Design review of a nanobody against Ruminococcus acyl carrier protein

Target, acyl carrier protein from Ruminococcus: MNNAIADQIKKMLVENLRIPENILTYDSELFGDEIGLDSIDSIEIVAGIDTLFGIDMTGADREHFQSIRALTEYVESKQG

Starting nanobody (VHH), numbered sequentially along the chain: QVQLVESGGGSVQPGESLRLSCQASGRLSSLSRMAWYRQAPGKQRELVARISRWGRTDYGDSAWGRFTISRDNTRNTVYLQMTSLNVEDTAVYYCNGGRPGEDNIFADIEYWGRGTQVTVSS

Here is the predicted structure of the unmutated complex.
Amino acid sequence: MNNAIADQIKKMLVENLRIPENILTYDSELFGDEIGLDSIDSIEIVAGIDTLFGIDMTGADREHFQSIRALTEYVESKQG
Amino acid sequence: QVQLVESGGGSVQPGESLRLSCQASGRLSSLSRMAWYRQAPGKQRELVARISRWGRTDYGDSAWGRFTISRDNTRNTVYLQMTSLNVEDTAVYYCNGGRPGEDNIFADIEYWGRGTQVTVSS
Repeated sequence: MNNAIADQIKKMLVENLRIPENILTYDSELFGDEIGLDSIDSIEIVAGIDTLFGIDMTGADREHFQSIRALTEYVESKQG
Repeated sequence: QVQLVESGGGSVQPGESLRLSCQASGRLSSLSRMAWYRQAPGKQRELVARISRWGRTDYGDSAWGRFTISRDNTRNTVYLQMTSLNVEDTAVYYCNGGRPGEDNIFADIEYWGRGTQVTVSS
């Protein structure tokens, strides 16, 4: 996993979705009870990934949204 | 497993303010978002405001600049502060809560209150 990409995604989640940085790790379950994102937040994630990387996640399977690590690996798969 | 009960509705004159409250029973921490919807006679229900678990807000066109949604997890309560009310704001206001579905994070489970009447008339 590219840590620079993961850190960009973490920053986007903290800034755009207001998730407290101190509870957010690369493996945090974004749609689990602790982080508590929902389907509306998934739309914001798609927009943020497009802004950061020019990658369209519209229609990507839900497993790619589960964590920063999953998002990072998806982004890496589309860049190369 | 979550019940939502609205209060604070009533009759006011144009230009006045009201604050609506929605008390959740059960675990509010199990809800990712809370929202207010409204339905006027003969119209479809429309989003007024919503607030994420972390405080990100969205407002419907009808609320533009006049209403504020807020959330107090320690009191298990969401609020709608309405100012500069006009006759077009007359409606039943519904509290709504949502959380992600276990099998599909793109399909939320929703909970609805019974509504509280707001009437604005001179």

Nothing here was measured in an experiment; all structures and binding effects were computational predictions.

1. The first candidate carried S32K/N104Y. In CDR1, Ser32 had hydrogen-bonded to the backbone of target Gly36 and rested against Asp38, while CDR3's Asn104 only grazed target Arg62. The pair was predicted to be deleterious. Lys32 formed a salt bridge with target Asp33 but gave up the backbone bond, and Tyr104 added nothing. The bridge may not have repaid the serine's close fit.

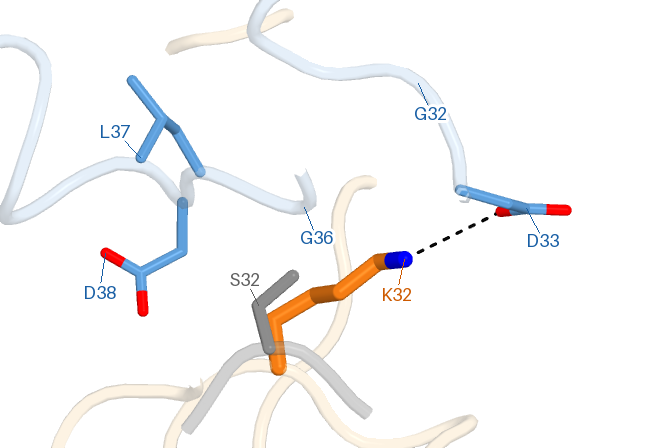
S32K beside target Asp33, Gly36 and Asp38, with old side chains gray, new ones orange and target residues blue. Throughout, dashed lines are the polar contacts of just the one model drawn; the description keeps to bonds found in a majority of the models.

2. S32L/W54L changed Ser32 together with CDR2's Trp54, which lay against target Arg18, Ile19, Pro20, Ile23 and Ile35 and hydrogen-bonded to the Ile35 backbone. A large loss was predicted, with no reliable binding pose. Leucine probably could not cover this largely nonpolar patch as the indole had, and neither new side chain could donate a hydrogen bond.

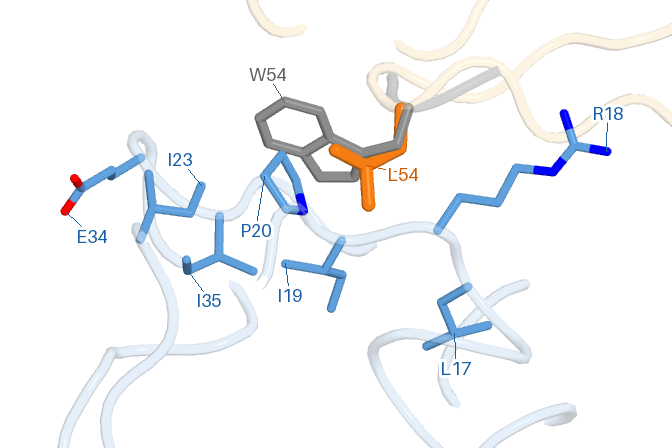
W54L overlaid on the earlier pose, near target Arg18, Ile19, Pro20 and Ile35.

3. In S52A/P100S/E102P, only CDR3's Pro100 had a steady contact, with target Asp38; Ser52 in CDR2 and Glu102 in CDR3 had none. The prediction was strongly deleterious, and the complex could not be placed with confidence. The contacts did not explain so large an effect.

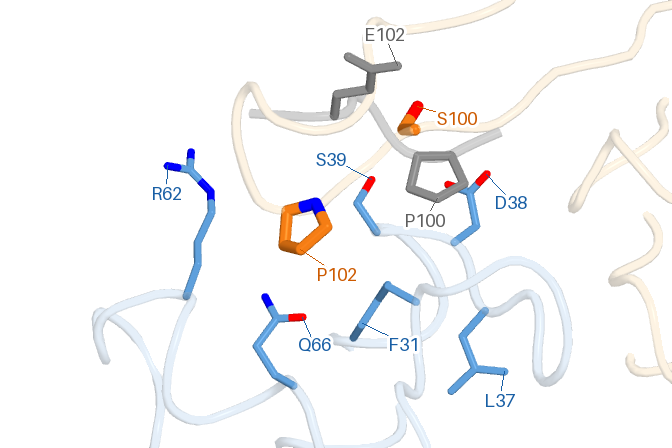
P100S/E102P near target Phe31, Asp38 and Arg62.

4. S29V/G55L/P100V/F106N spanned all three loops. Ser29 had brushed target Asp33, the Gly55 backbone had bonded to Arg18, Pro100 had met Asp38, and Phe106 had leaned on Ser42, Arg62 and Phe65. The result was a predicted loss. Leu55 and Val100 kept the old contacts and Val29 made none, while Asn106 merely skimmed target Ser39 and Ser42. Losing the contact with target Phe65 was a plausible cost.

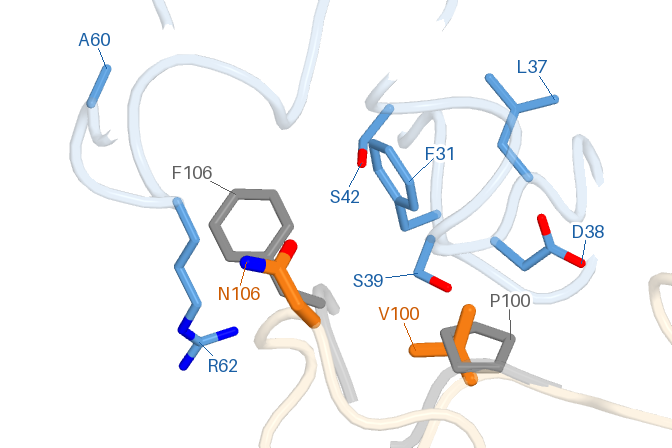
F106N/P100V near target Asp38, Ser39, Ser42 and Arg62.

5. L28S/E102P/N104D/F106R altered Phe106 again, along with CDR1's Leu28 and CDR3's Glu102, both without steady contacts, and Asn104 at the fringe of target Arg62. It was predicted to be beneficial and became the running best. Arg106 lay along target Gly59 and Phe65 and bonded to the Ala60 backbone; the other new residues made little or no contact. Binder Arg56 gained a bond to the target Asn16 backbone and Ile105 reached Ser42, though Asp103 lost its bond to Arg62. Arginine's long stem and polar tip may have suited this mixed surface, but its share was not isolated.

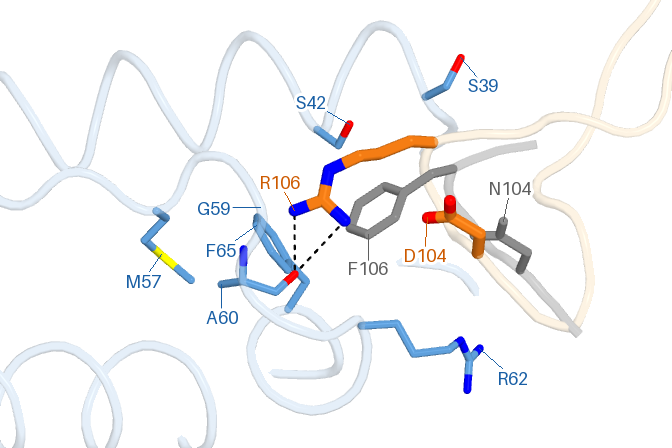
F106R/N104D near target Gly59, Ala60, Arg62 and Phe65.

6. S32H/R53L/R106K replaced Ser32, the new Arg106, and CDR2's Arg53, which bonded to the backbone of target Asp33 and Glu34. A predicted loss followed. His32 bonded to target Asp33, Gly36 and Leu37, and Lys106 to the Thr58 and Ala60 backbone, but Leu53 made only glancing contact. Binder Arg56 also lost its links to target Asn16 and Glu44. Weaker anchoring by CDR2 perhaps outweighed the new bonds.

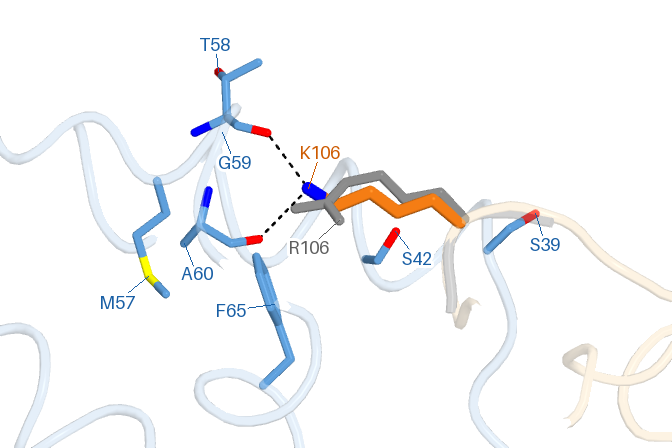
R106K near target Thr58, Ala60 and Phe65.

7. R56E/P100T came next. Arg56 in CDR2 had bonded to the target Asn16 backbone, lain against Leu17 and Arg18 and paired with Glu44; Pro100 had touched Phe31 and Asp38. This was predicted to be highly deleterious, leaving the pose uncertain. Glu56 would have faced target Glu44 with a like charge, a likely contributor.

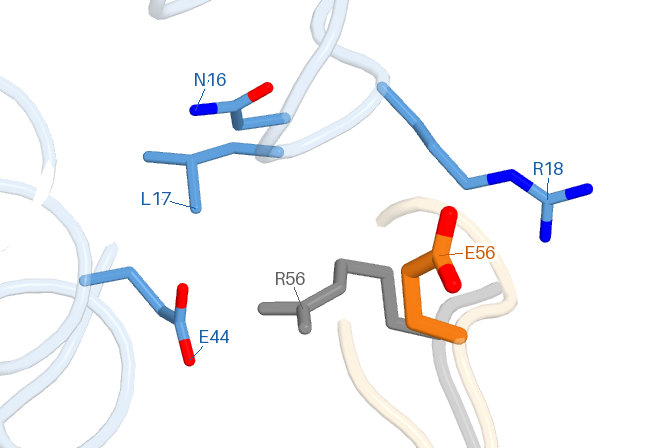
R56E overlaid on the earlier pose, near target Asn16, Arg18 and Glu44.

8. S32F/R99Y/P102A/D108G combined Ser32 with three CDR3 positions. Arg99 had no steady partner, Pro102 grazed target Arg62, and Asp108 bonded to the side chain and backbone of Ser39, despite lying near the like-charged Asp38. The predicted loss was large, and no dependable pose emerged. Crowding at position 32 and removal of the bonds to target Ser39 were both possible causes.

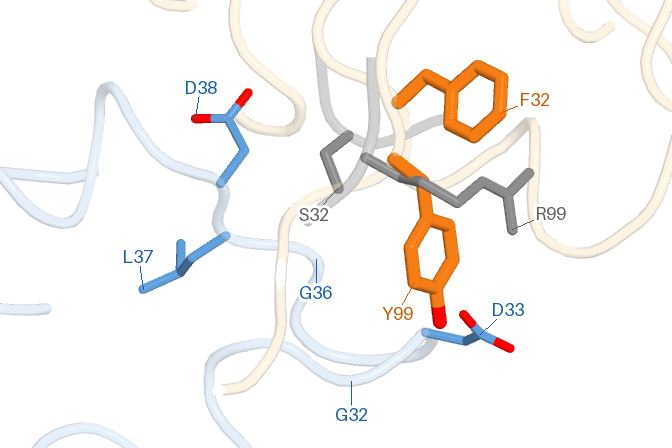
S32F/R99Y overlaid on the earlier pose, near target Asp33, Gly36 and Asp38.

9. R33E/I105R changed CDR1's Arg33, which formed a salt bridge with target Asp38 and touched Ile40, and CDR3's Ile105, which nestled among Phe31, Ser42, Arg62 and Phe65. The candidate was predicted to be severely deleterious and had no settled binding mode. Either mutation could have caused repulsion, Glu33 with target Asp38 or Arg105 with target Arg62.

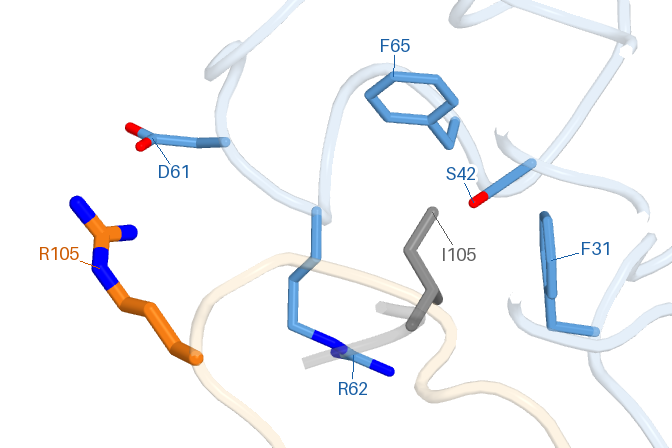
I105R overlaid on the earlier pose, near target Phe31, Arg62 and Phe65.

10. P100S/D103T stayed within CDR3, where Pro100 contacted target Phe31 and Asp38 and Asp103 scarcely reached Arg62. A predicted gain made this the running best. Ser100 kept the contact with target Phe31 and added a hydrogen bond to Arg62, while Thr103 remained peripheral and Ile105 slipped off target Ser42. The new bond may have helped, although P100S had also been in candidate 3, so its value appeared to depend on the surrounding mutations.

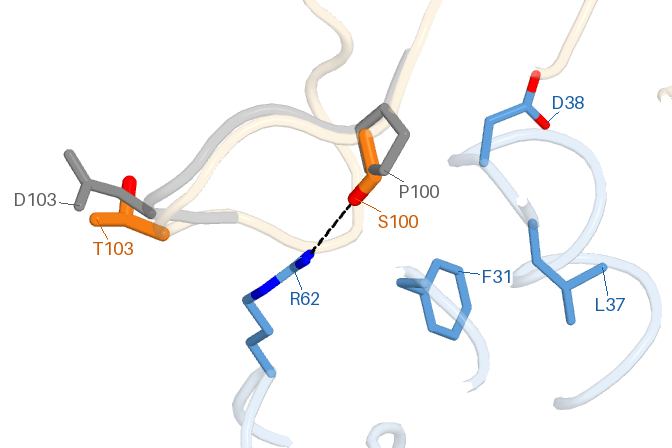
P100S/D103T near target Phe31, Asp38 and Arg62.

11. S100F/G101D/A107S/D108S also lay in CDR3. Ser100 and the Gly101 backbone had bonded to target Arg62, Ala107 had brushed Ser39, and Asp108 had bonded to it. The outcome was a large predicted loss. Phe100 still met target Phe31, but neither it nor Asp101 held Arg62. Ser107 changed little, and Ser108 lost the bond to the target Ser39 backbone. The thinner polar network probably cost more than relieving the repulsion from target Asp38 returned.

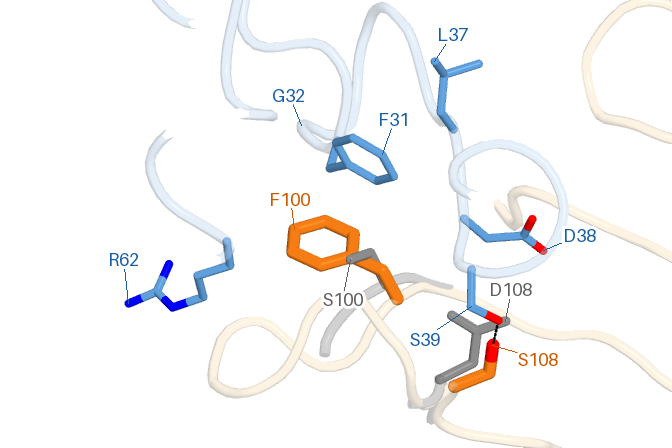
S100F/D108S near target Phe31, Ser39 and Arg62.

12. In G55N/T103V/I105G/R106N, the Gly55 backbone had bonded to target Arg18 and Ile105 had sat against Phe31, Arg62 and Phe65; Thr103 and Arg106 made only light contact in this model. The set was predicted to be strongly deleterious. Asn55 kept its bond, Val103 met target Arg62 and Asn106 grazed it, but Gly105 made no steady contact. Binder Ser100 and Gly101 released target Arg62, and Arg56 released Asn16. Removing the isoleucine likely emptied a hydrophobic site and loosened CDR3.

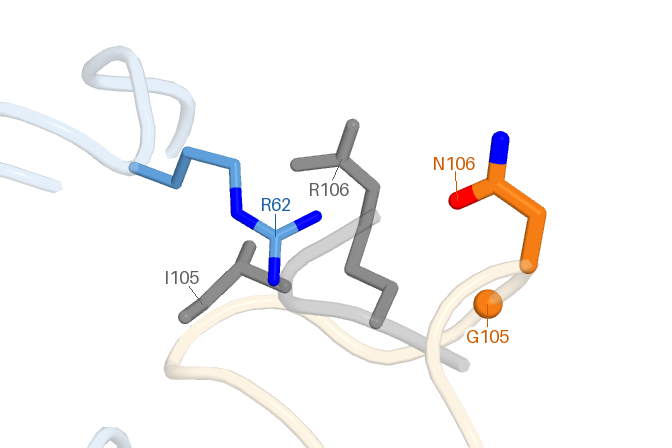
I105G/R106N beside target Arg62, with the old binder overlaid on the new pose.

13. R50S/W54M/T103V/I105F altered CDR2's Arg50, which touched target Ile40, the peripheral Thr103, and both Trp54 and Ile105 in their nonpolar sites. A heavy loss was predicted, without a trustworthy pose. Met54 and Phe105 were still hydrophobic, which suggested that shape mattered as well, though the mutations could not be separated.

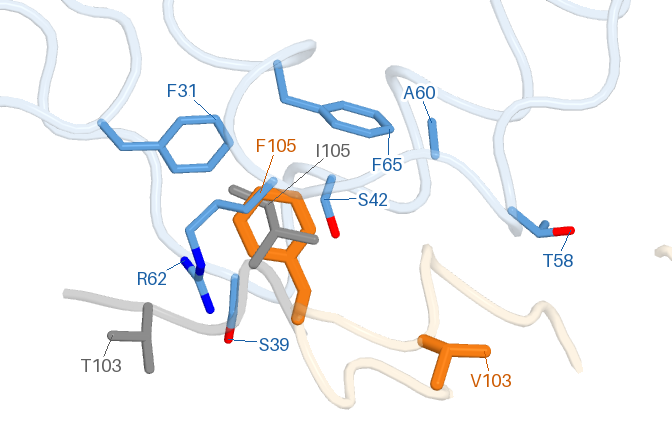
I105F/T103V near target Phe31, Arg62 and Phe65.

14. D58Y/G98A/G101D changed Asp58 in CDR2 and Gly98 in CDR3, neither in steady contact, and Gly101, whose backbone bonded to target Arg62. The combination was predicted to be beneficial and was carried forward as the running best. Tyr58 and Ala98 stayed off the target, and Asp101 kept the backbone bond, unlike in candidate 11. Binder Arg33 gained a backbone bond to target Asp38, and Ile105 gained one to Ser42. The benefit seemed indirect, perhaps from firmer loops after replacing flexible glycines.

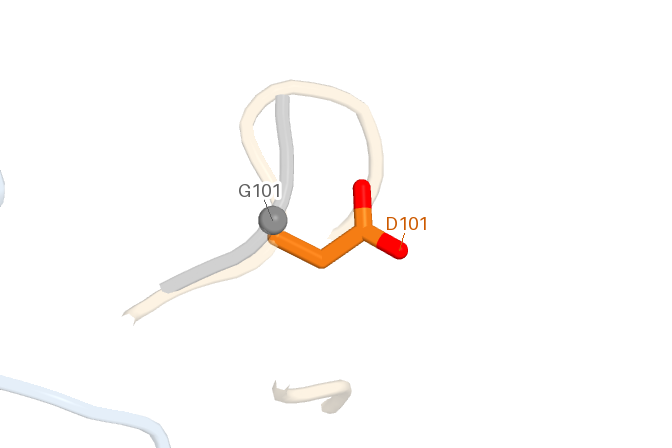
G101D, with no target residue close enough to be drawn.

15. W54R/R56Y/S100V replaced Trp54 on the patch around target Pro20, Arg56 at Asn16 and Glu44, and Ser100 at Phe31 and Arg62. It produced a large predicted loss and no convincing pose. Arg54 would have put a positive charge beside target Arg18, Tyr56 could not form the salt bridge, and Val100 lacked a hydroxyl; any of these could have contributed.

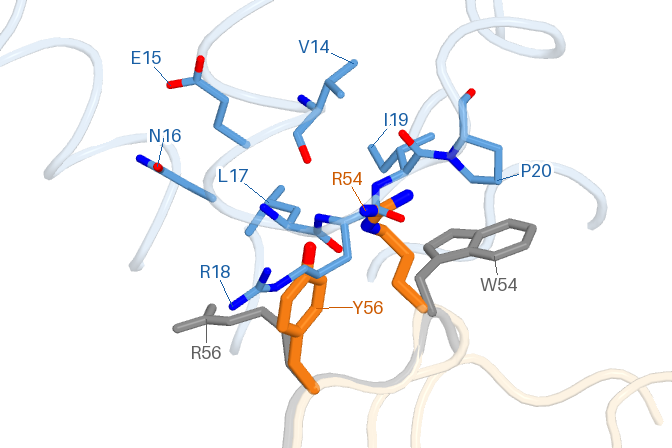
W54R/R56Y overlaid on the earlier pose, near target Asn16, Arg18 and Pro20.

16. In R53S/S100V/D101A, Arg53 had bonded to the backbone of target Asp33 and Glu34, while Ser100 and Asp101 had held Arg62. The prediction was markedly deleterious. Ser53 bonded to the target Ile35 backbone instead, Val100 kept only Phe31, and Ala101 lost contact. Binder Trp54 shifted, gaining bonds to the target Leu17 and Arg18 backbone, while Ser32 and Arg33 loosened their hold on target Asp38. These gains apparently could not offset the lost polar contacts.

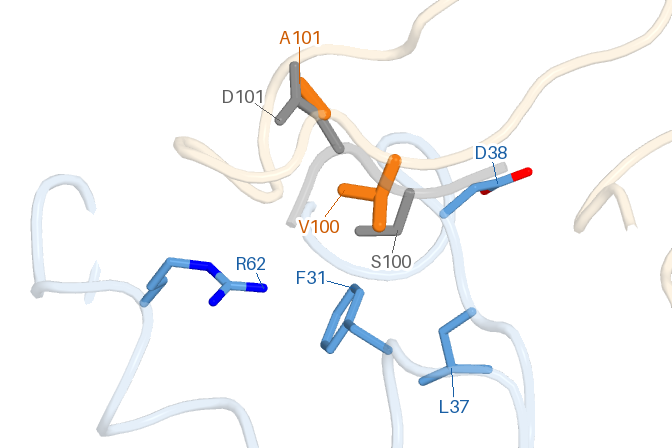
S100V/D101A near target Phe31, Asp38 and Arg62.

Candidate 14 was the best overall, with a confidently modelled interface and a large predicted gain over the start. It carried L28S/D58Y/G98A/P100S/G101D/E102P/D103T/N104D/F106R.

Final sequence: QVQLVESGGGSVQPGESLRLSCQASGRSSSLSRMAWYRQAPGKQRELVARISRWGRTYYGDSAWGRFTISRDNTRNTVYLQMTSLNVEDTAVYYCNGARSDPTDIRADIEYWGRGTQVTVSS

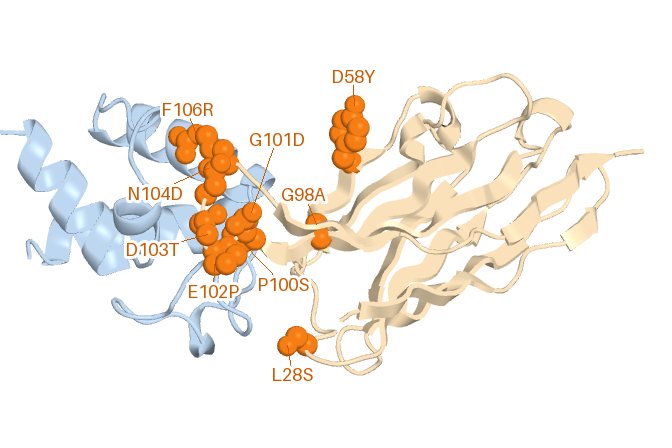
The final complex, with the target pale blue, the binder pale orange and side chains that differ from the start as orange spheres.

Mutations always came in groups, so the preferences at single positions were inferences. The predictions favored two hydrophobic anchors on the binder: the broad ring of Trp54 on target Ile19, Pro20, Ile23 and Ile35, and the branched Ile105 between target Phe31 and Phe65. Around them, the acidic surface suited arginines, with Arg33 at target Asp38, Arg56 at Glu44, Arg53 along the Asp33 and Glu34 backbone and, in the final model, Arg99 at Asp33.

The predictions also favored a small polar Ser32 at target Gly36, Asp108 at target Ser39, and Ser100 with the backbone of binder residues 101 and 102 holding target Arg62. Arg106 offered a long hydrogen-bond donor, which in the final model reached the backbone of target Met57 and Thr58. They argued against replacing either anchor, even with another hydrophobic residue, and against acids at binder positions 33 or 56, larger side chains at 32, and valine, threonine or phenylalanine at 100.